# Antibody substitutions against a BrnT family toxin

The target is a BrnT family toxin: MIVFDPDKDAANIAKHGVSLSRAGDMQMDEALIEVDDRFDYGEPRWIAYGELDERLHVLAFTLRGGSVRAISLRKANDREQRYVEDQRRVGSADRALSRRR

The starting antibody Fv, numbered sequentially along each chain: VH: QVQLQQSGPRLVRPSQTLSLTCAISGDSDKGSIQVISWIRQSPSRGLEWLGRTYDVRGAPNDYAVSVKSRITVNPDTSRNQFTLQLNSVTPEDTALYYCARNDITFKRGTGNYFEYWGQGTLVTVSS VL: QSALTQPASVSGSPGQSITISCTGTSSDVRNLRTVNWYQQHPDKAPKVLLYEVSKRASGVSSRFSGSKSGNTASLTISGLQAEDQADYHCSSLTGSDLIVFGGGTKLTVL

Modelled complex:
């Protein structure tokens, strides 16, 4: 189940034009999921790259109470699209394990 | 269908390290996060969750407070195996040990619970 | 003492309804943020019955229902059958999302 903070949803809509509720509609079958270690968030944060409305999107999320808590959702930029395409081209069959240590 | 097959020794001496392996077979966790937990059961304590690992690169493990100083749950170098190590065991660690899997899904209307369980391994800690 | 308290045993006759309680006894299991129920027959691994307090897992009979009030969750089994004789375990989450189980309840069908 996906949950989100209404205030973060309003901010995400204002900034990116996408509701966090749309995270549940992402095409996850081919999604790339990674830990987000770019900052010390005080809690683990994760990134999913997946298709939404035939366009690659980037979902930042955390895990709370056994649920996905959506933090931000936006269209992927060109660099992220190339990154995901490169990961798919190297033939990784296990997205969760492709970046393991 | 997903299957969890456990292996490991059934007798461990006090002060040694208990080491168990959980091998997972069966199809696809596409679009979900696979979570492997170790759970033990004894007549005196019932079911006791020990810890978990997430099938996501770099994700930290979580451990029960009661065993945190002695436990490690690791993915094996194979993506299909997960290992429990419990150090410095005593007879109080005698129990039936399970690995169990739950998936954290992005789909609406699905739940998070231990759907798949290994067959269990009875480990006796005794001199 | 377990953070989740269940009665050690409960009994009922075929056709009756019984209820098994699961009570959070510390602030660490606040509000029973979620509650799962597992059935376990002798020499078998547990099998999930209910999740998120009241939702039935796939293939689980509607005779099993769940509810929560305050710090107490309840599993109700209606139309009790001999095959319902088993151990029943509740589980929930701590404030840090760690998993805890109740002590278990042995159900005897008389």
């Amino acid at each position: 189940m996906i949950v989100f903070d209404p205030d973060k949803d309003a901010a995400n809509i204002a900034k990116h034009g996408v509701s966090l509720s749309r995270a549940g509609d992402m095409q996850m079958d081919e999604a790339l999921i990674e830990v987000d270690d770019r900052f010390d968030y005080g809690e683990p944060r994760w990134i999913a790259y997946g298709e939404l409305d035939e366009r690659l999107h980037v979902l930042a999320f955390t895990l709370r109470g056994g649920s996905v808590r959506a933090i931000s959702l936006r269209k992927a930029n060109d660099r992220e699209q190339r990154y995901v395409e490169d990961q798919r081209r190297v033939g990784s069959a296990d997205r969760a394990l492709s970046r393991r240590r | 269908q997903v299957q969890l097959q456990q292996s490991g020794p059934r007798l461990v001496r006090p002060s040694q390290t208990l080491s168990l392996t959980c091998a997972i077979s069966g199809d696809s966790d596409k679009g979900s996060i696979q979570v492997i937990s170790w759970i033990r059961q004894s007549p005196s304590r019932g079911l006791e969750w020990l810890g978990r690992t997430y099938d996501v690169r770099g994700a930290p493990n979580d451990y029960a407070v009661s065993v945190k100083s002695r436990i490690t749950v690791n993915p094996d170098t194979s993506r299909n195996q997960f290992t429990l190590q419990l150090n410095s065991v005593t007879p109080e660690d005698t129990a039936l040990y399970y690995c169990a899997r739950n998936d954290i899904t992005f789909k609406r209307g699905t739940g998070n619970y231990f759907e798949y369980w290994g067959q269990g391994t009875l480990v006796t800690v005794s001199s | 003492q377990s953070a989740l308290t269940q009665p050690a045993s409960v009994s009922g006759s075929p056709g009756q309804s019984i209820t098994i309680s699961c009570t959070g006894t510390s602030s660490d299991v606040r509000n029973l943020r979620t509650v799962n129920w597992y059935q376990q027959h002798p020499d078998k691994a547990p099998k999930v019955l209910l999740y998120e307090v009241s939702k039935r897992a796939s293939g689980v009979s509607s005779r099993f229902s769940g509810s929560k009030s305050g710090n107490t969750a309840s599993l109700t089994i209606s139309g009790l059958q001999a095959e319902d004789q088993a151990d029943y375990h509740c589980s929930s989450l701590t404030g840090s999302d760690l998993i805890v189980f109740g002590g278990g309840t042995k159900l005897t069908v008389l």

Every structure and outcome here comes from computational prediction and assessment of the interface, not from measurement.

## Trial 1

Problem: The heavy chain changes Q to L at position 34 and D to E at position 55. Heavy Q34 has no steady target contact, and heavy D55 only grazes target R100. How does the pair compare with the start?

Solution: It is a better predicted binder and becomes the working design. Heavy L34 makes no steady contact either, and E55 just brushes target A96 and L97. The pose shifts, however, and heavy R57 gains hydrogen bonds to target W46 and D94. The benefit may come from this repositioning, though neither substitution can be credited alone.

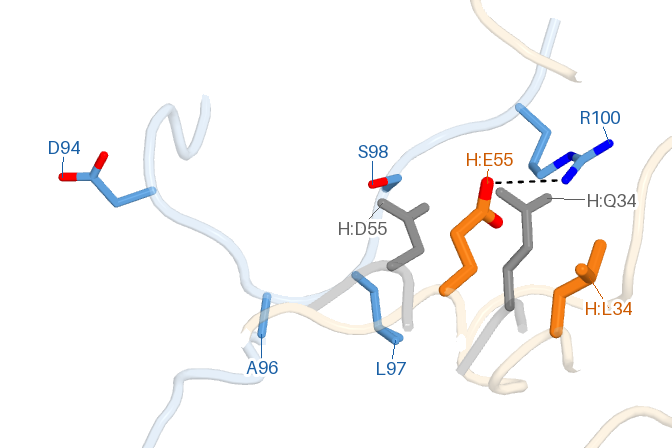
Heavy Q to L at position 34 and D to E at position 55 near target A96, L97 and R100, with old side chains gray, new ones orange and target residues blue. Here and below, any dashes link polar atoms that lie close in one sampled model; only those that persist from model to model count as bonds in the text.

## Trial 2

Problem: Heavy N112, in CDR-H3, hydrogen-bonds to the backbone of target G65 and rests against G66. What does N to D at position 112 do?

Solution: The modelled interaction gets weaker, so asparagine stays. The pose shifts, and heavy D112 only skims the two glycines. A likely reason is that aspartate, unlike asparagine, cannot donate a side-chain hydrogen bond to a backbone carbonyl.

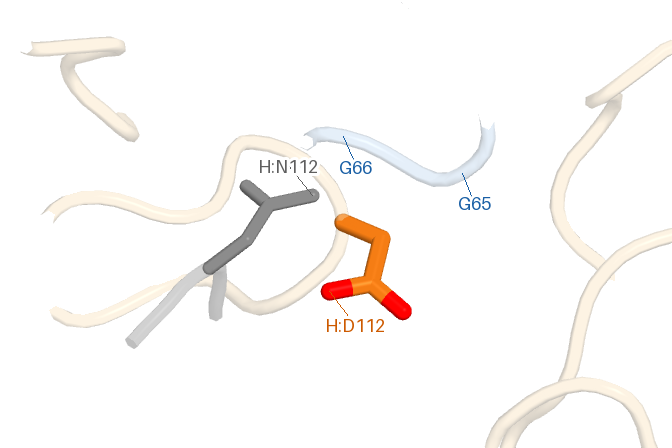
Heavy N to D at position 112 beside target G65 and G66, with the old binder laid onto the new pose.

## Trial 3

Problem: Heavy V56, in CDR-H2, sits against target W46, A96 and L97. How does V to L at position 56 fare?

Solution: The modelled interaction gets stronger, and leucine joins the working design. Heavy L56 keeps those partners and adds target L63. Its extra carbon probably lets it fill this hydrophobic patch more completely.

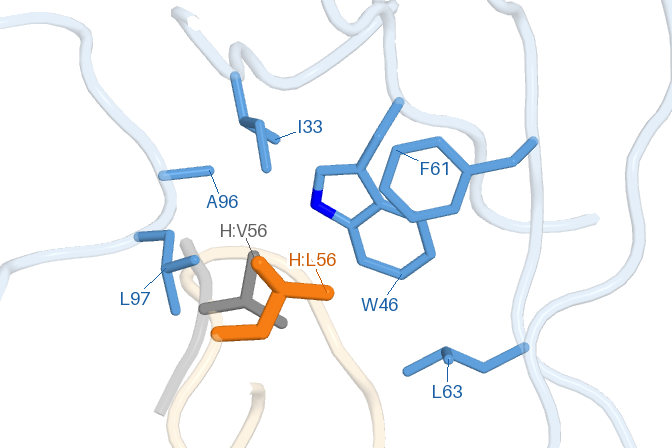
Heavy V to L at position 56 among target W46, L63, A96 and L97.

## Trial 4

Problem: Heavy I104, in CDR-H3, lies at the edge of contact with target M28, G66 and V68. What follows from I to W at position 104?

Solution: The variant is a poorer predicted binder and is dropped. Heavy W104 presses against target M28, F61, L63 and V68 and hydrogen-bonds to the G66 backbone. But heavy L56 loses target L63 and L97, and heavy F106 loses target V68. The large ring seems to take over surface that other residues already use well.

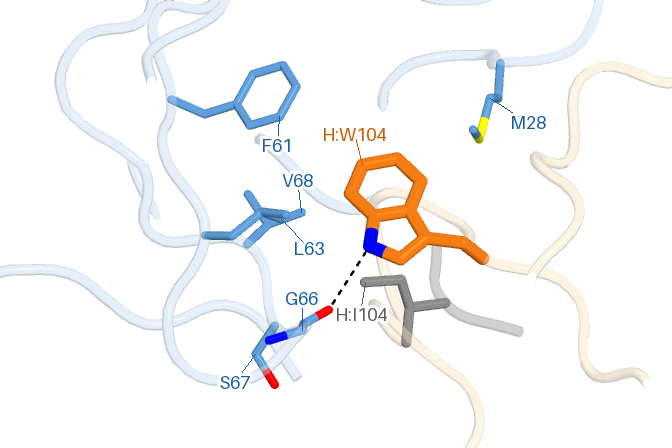
Heavy I to W at position 104 with target M28, F61, L63 and V68.

## Trial 5

Problem: The heavy chain changes Y to L at position 54 and F to Y at position 106. Heavy Y54, in CDR-H2, touches target L63 and G66 and hydrogen-bonds to the G66 backbone. Heavy F106, in CDR-H3, nestles among target M26, M28, A48, L59, F61 and V68. What is the effect?

Solution: The modelled interaction gets far weaker, and neither substitution is kept. Heavy L54 hardly reaches target L63, while heavy Y106 holds only target M28 and V68. The lost hydrogen bond and a hydroxyl in a nonpolar pocket could both contribute.

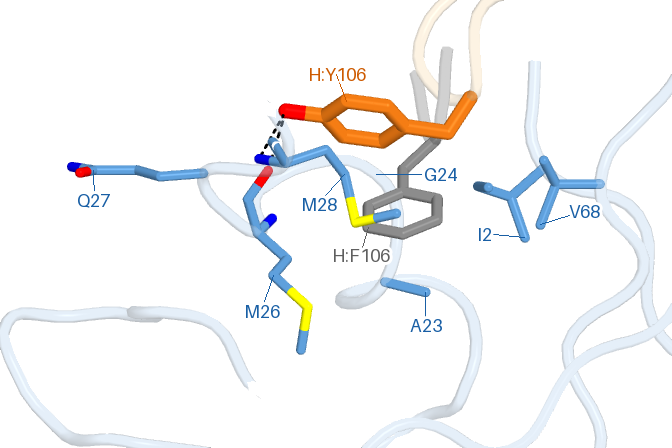
Heavy F to Y at position 106 near target M26, M28 and V68.

## Trial 6

Problem: Heavy A59, in CDR-H2, leans on target W46. What happens with A to W at position 59?

Solution: This is a poorer predicted binder, so alanine remains. Heavy W59 contacts target P44, W46 and L63, but heavy I33 loses target M28 and heavy Y54 loses its packing against target G66. Making room for the ring may disturb the fit elsewhere.

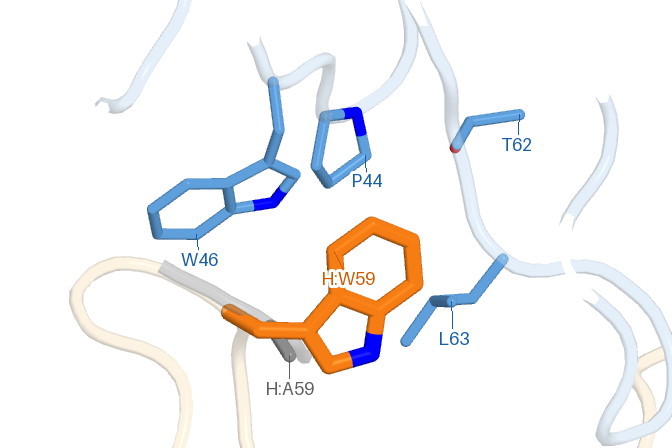
Heavy A to W at position 59 beside target P44, W46 and L63.

## Trial 7

Problem: CDR-H3 changes K to P at position 107 and G to L at position 109. Heavy K107 touches target G24 and shares a backbone hydrogen bond with target M1, which heavy G109 grazes. How does the design respond?

Solution: Its modelled interaction gets weaker, and both substitutions are set aside. Heavy P107 keeps target G24 but loses the hydrogen bond, and heavy L109 adds no firm contact. Proline lacks a backbone NH and leucine is less flexible than glycine, so either could be responsible.

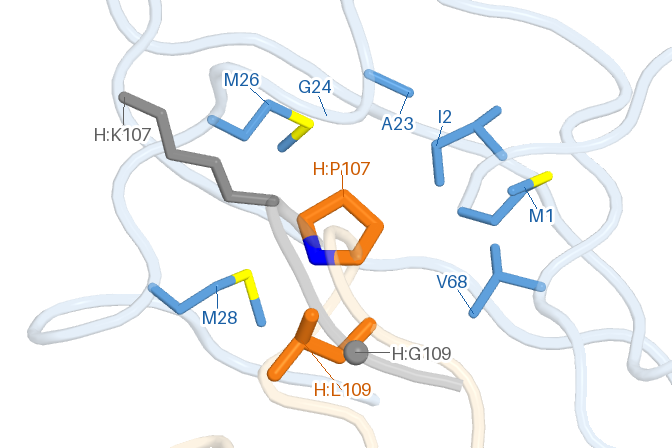
Heavy K to P at position 107 and G to L at position 109 near target M1 and G24, with the old binder laid onto the new pose.

## Trial 8

Problem: CDR-H2 changes Y to V at position 54 and R to Y at position 57. Heavy Y54 engages target L63 and G66, while heavy R57 hydrogen-bonds with target W46 and the backbone of D94, R95 and A96. Where does this variant rank?

Solution: It is a poorer predicted binder, and the working design stands. Heavy V54 retains only target L63. Heavy Y57 lies against target V35 and A96 and keeps the W46 bond, but loses the others. The missing hydrogen bonds at either position may explain the decline.

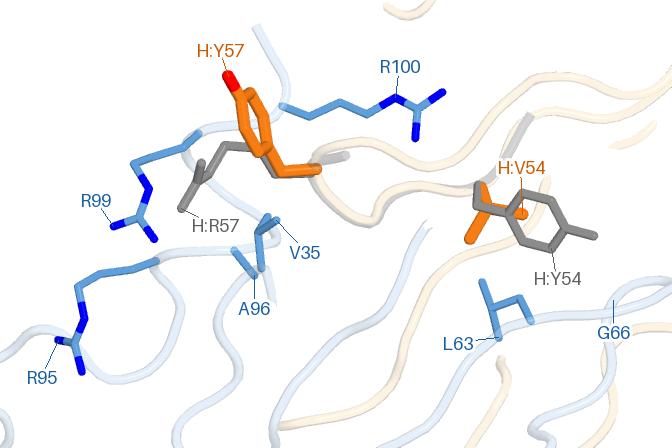
Heavy Y to V at position 54 and R to Y at position 57 with target V35, L63, G66 and A96.

## Trial 9

Problem: The heavy chain changes D to E at position 29 and Y to G at position 54. Heavy D29, in CDR-H1, has no steady partner, whereas heavy Y54 spans target L63 and G66. What results?

Solution: The modelled interaction gets weaker, so the pair is dropped. In a shifted pose, heavy E29 just brushes target R101, and heavy G54 target S98. Removing the tyrosine ring is a plausible cause, although it is not tested alone.

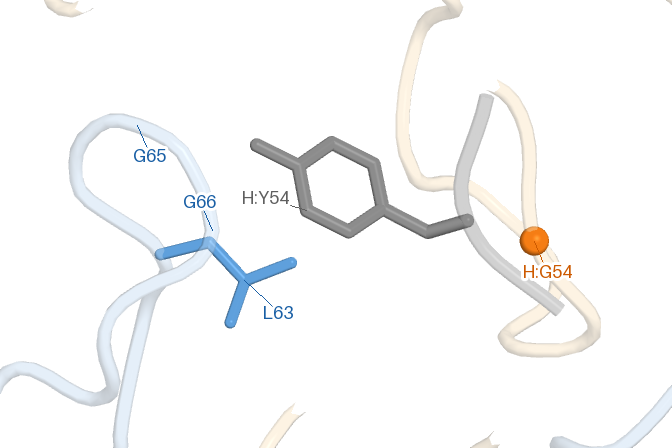
Heavy Y to G at position 54 with target L63, G65 and G66.

## Trial 10

Problem: Heavy R52, in CDR-H2, makes only glancing contact with target G65 and G66. What does R to Y at position 52 bring?

Solution: The result is a poorer predicted binder, and arginine stays. Heavy Y52 rests on target G66 and hydrogen-bonds to its backbone. Meanwhile heavy I33, R57 and F106 lose interactions with target M28, D94 and M26, respectively, which may outweigh the local gain.

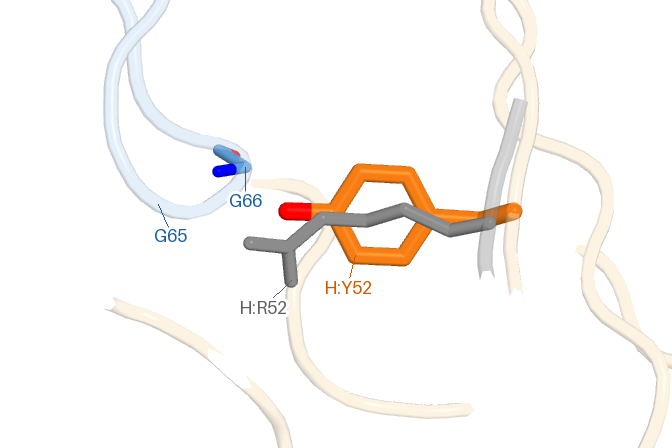
Heavy R to Y at position 52 beside target G65 and G66.

## Trial 11

Problem: The heavy chain changes S to Y at position 32 and F to V at position 106. Heavy S32, in CDR-H1, skims target M28 and L97, and heavy F106 occupies the target's hydrophobic pocket. How do they fare together?

Solution: The modelled interaction gets much weaker, and neither is carried forward. Heavy Y32 only grazes target L97. Heavy V106 touches target I2, A23, M28, L59 and V68 but misses M26, A48 and F61. Valine is probably too short to fill the pocket, though the other substitution may share the blame.

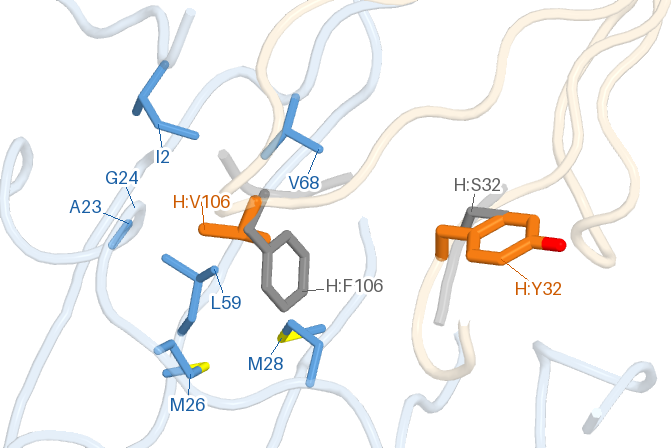
Heavy S to Y at position 32 and F to V at position 106 with target M26, M28, L59 and V68.

## Trial 12

Problem: The heavy chain changes R to P at position 57 and T to I at position 105. Heavy R57 bonds to target W46 and the D94 to A96 backbone, while heavy T105, in CDR-H3, lightly touches target M28 and V68. What is the outcome?

Solution: The variant is a far poorer predicted binder and is discarded. Heavy P57 keeps only the backbone bond to target W46, and heavy I105 scarcely meets target M1. Releasing the target's D94 to A96 stretch is a likely cost, but the two effects cannot be separated.

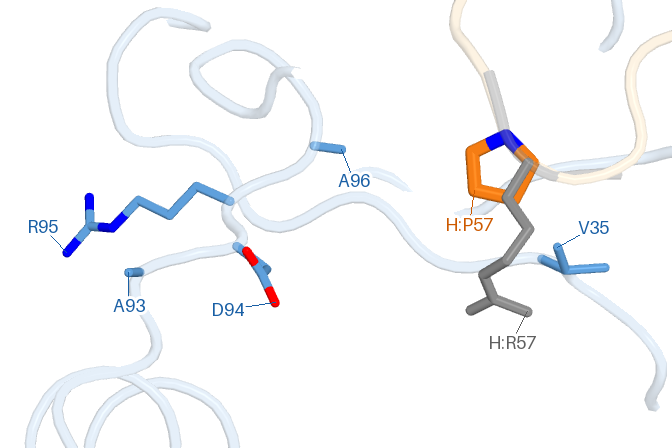
Heavy R to P at position 57 near target D94, R95 and A96.

## Trial 13

Problem: Heavy G31, in CDR-H1, has only faint contact with target M28 and D29. What does G to Q at position 31 do?

Solution: It gives a better predicted binder, which becomes the working design. Heavy Q31 hydrogen-bonds to the backbone of target M28 and A31, bonds through its own backbone to target D29, and lies against target D29 and L97. Glutamine appears to have the reach and the amide group to satisfy this exposed backbone.

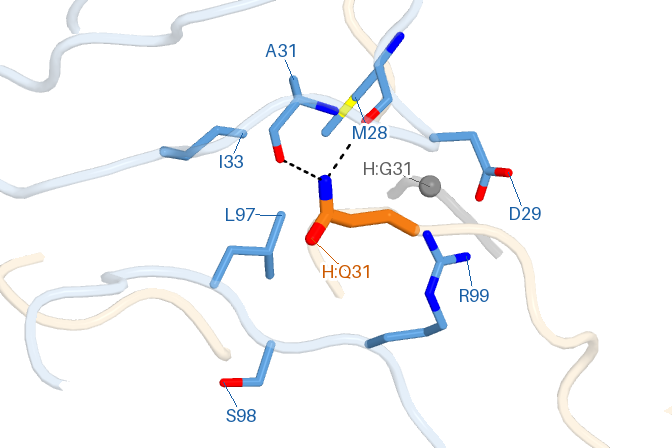
Heavy G to Q at position 31 among target M28, D29, A31 and L97.

## Trial 14

Problem: Heavy F106 contacts target M26, M28, A48, L59, F61 and V68. What does F to Y at position 106 do on its own?

Solution: The modelled interaction gets far weaker, so phenylalanine is retained. Heavy Y106 keeps target M28, F61 and V68 but loses M26, A48 and L59. The added hydroxyl probably finds neither room nor a polar partner in the pocket, which could also account for much of the loss in trial 5.

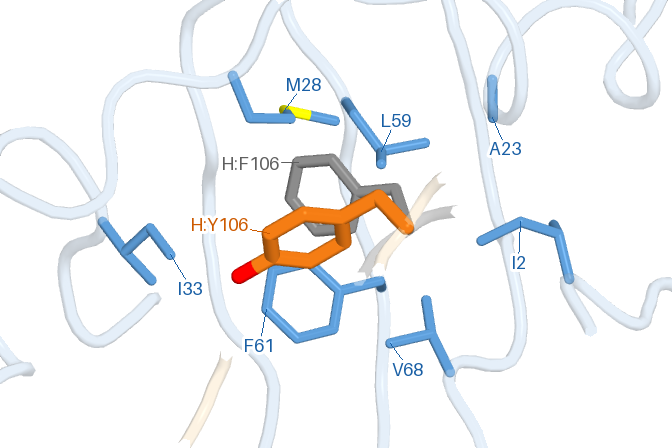
Heavy F to Y at position 106 with target M28, L59, F61 and V68.

## Trial 15

Problem: The heavy chain changes Q to G at position 31, and the light chain G to S at position 95. Heavy Q31 hydrogen-bonds with target M28, D29 and A31, while light G95, in CDR-L3, has no steady contact. How does this compare?

Solution: It is a poorer predicted binder, leaving the working design as it is. Heavy G31 merely brushes target M28, D29 and L97, and light S95 finds no steady partner. Together with trial 13, this points to the lost glutamine contacts as the likely cause.

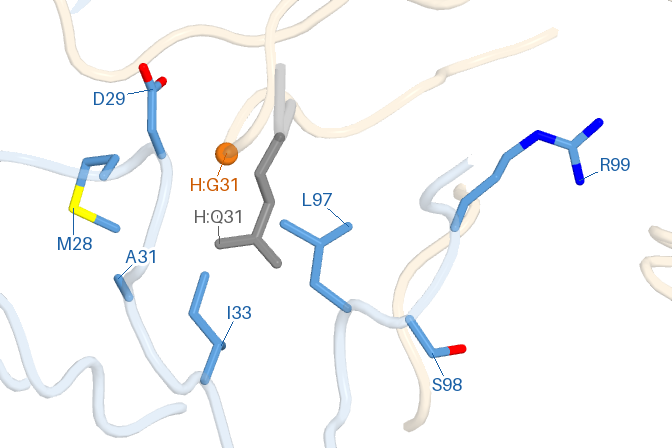
Heavy Q to G at position 31 near target M28, D29, A31 and L97.

## Trial 16

Problem: The heavy chain changes Q to I at position 31 and E to W at position 55. Heavy Q31 bonds to target M28, D29 and A31, and in the working design heavy E55 forms a salt bridge with target R100. What follows?

Solution: The modelled interaction gets much weaker, and both are dropped. Heavy I31 lies against target M28, D29 and L97, and heavy W55 against target R100, but the hydrogen bonds and the salt bridge are gone. Packing apparently cannot replace polar pairing at one or both sites.

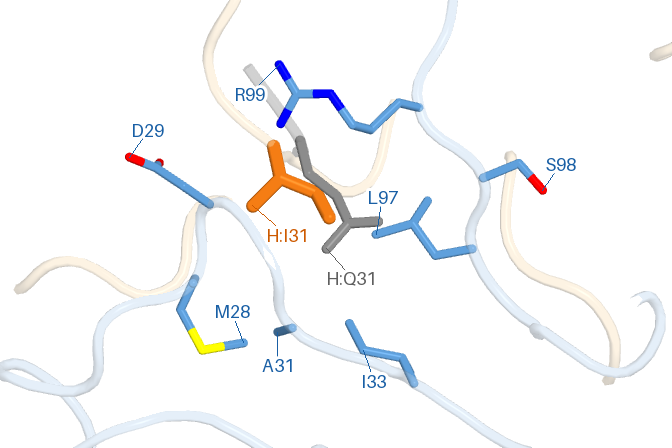
Heavy Q to I at position 31 beside target M28, D29, A31 and L97.

## Trial 17

Problem: Heavy K107 now forms a salt bridge with target D25. What comes of K to R at position 107?

Solution: The modelled interaction is essentially unchanged, and lysine stays. Heavy R107 only grazes target M1, G24 and D25. The close salt bridge may matter little, or a positive charge nearby may be enough.

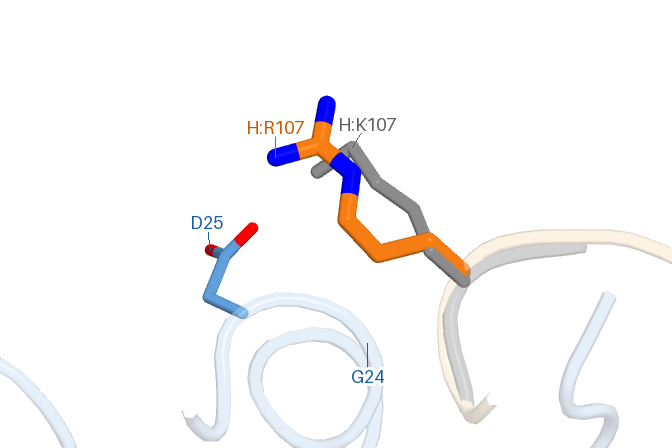
Heavy K to R at position 107 with target G24 and D25.

## The best design and what the predictions favor

The best of the series is the working design from trial 13: VH: QVQLQQSGPRLVRPSQTLSLTCAISGDSDKQSILVISWIRQSPSRGLEWLGRTYELRGAPNDYAVSVKSRITVNPDTSRNQFTLQLNSVTPEDTALYYCARNDITFKRGTGNYFEYWGQGTLVTVSS VL: QSALTQPASVSGSPGQSITISCTGTSSDVRNLRTVNWYQQHPDKAPKVLLYEVSKRASGVSSRFSGSKSGNTASLTISGLQAEDQADYHCSSLTGSDLIVFGGGTKLTVL

It is a far better predicted binder than the start, with a confidently modelled interface. Its heavy chain carries G to Q at position 31, Q to L at position 34, D to E at position 55 and V to L at position 56.

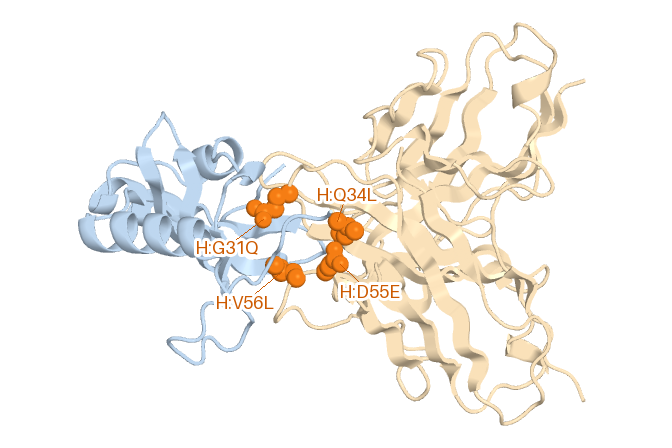
The whole final complex, with the target pale blue, the binder pale orange and side chains that differ from the start as orange spheres.

The predictions favor an interface carried mainly by the heavy chain, with hydrophobic side chains of matching size: phenylalanine at heavy 106 in the pocket around target M28, L59, F61 and V68, and leucine at heavy 56 against target W46 and L63.

Around these, they favor hydrogen-bond donors facing the target's backbone, namely glutamine at heavy 31 for target M28 and A31, and asparagine at heavy 112 for target G65. Evidence from paired substitutions, which is less direct, supports heavy R57 along target D94 to A96, heavy Y54 on target L63 and G66, and heavy L34 and E55 beside target R100.

They disfavor a hydroxyl, and probably a small side chain, at heavy 106, as well as a negative charge at heavy 112 and bulky rings at heavy 52, 59 or 104. Those rings gain contacts of their own yet give poorer predicted binders, so added bulk is best judged by what it does to the whole interface.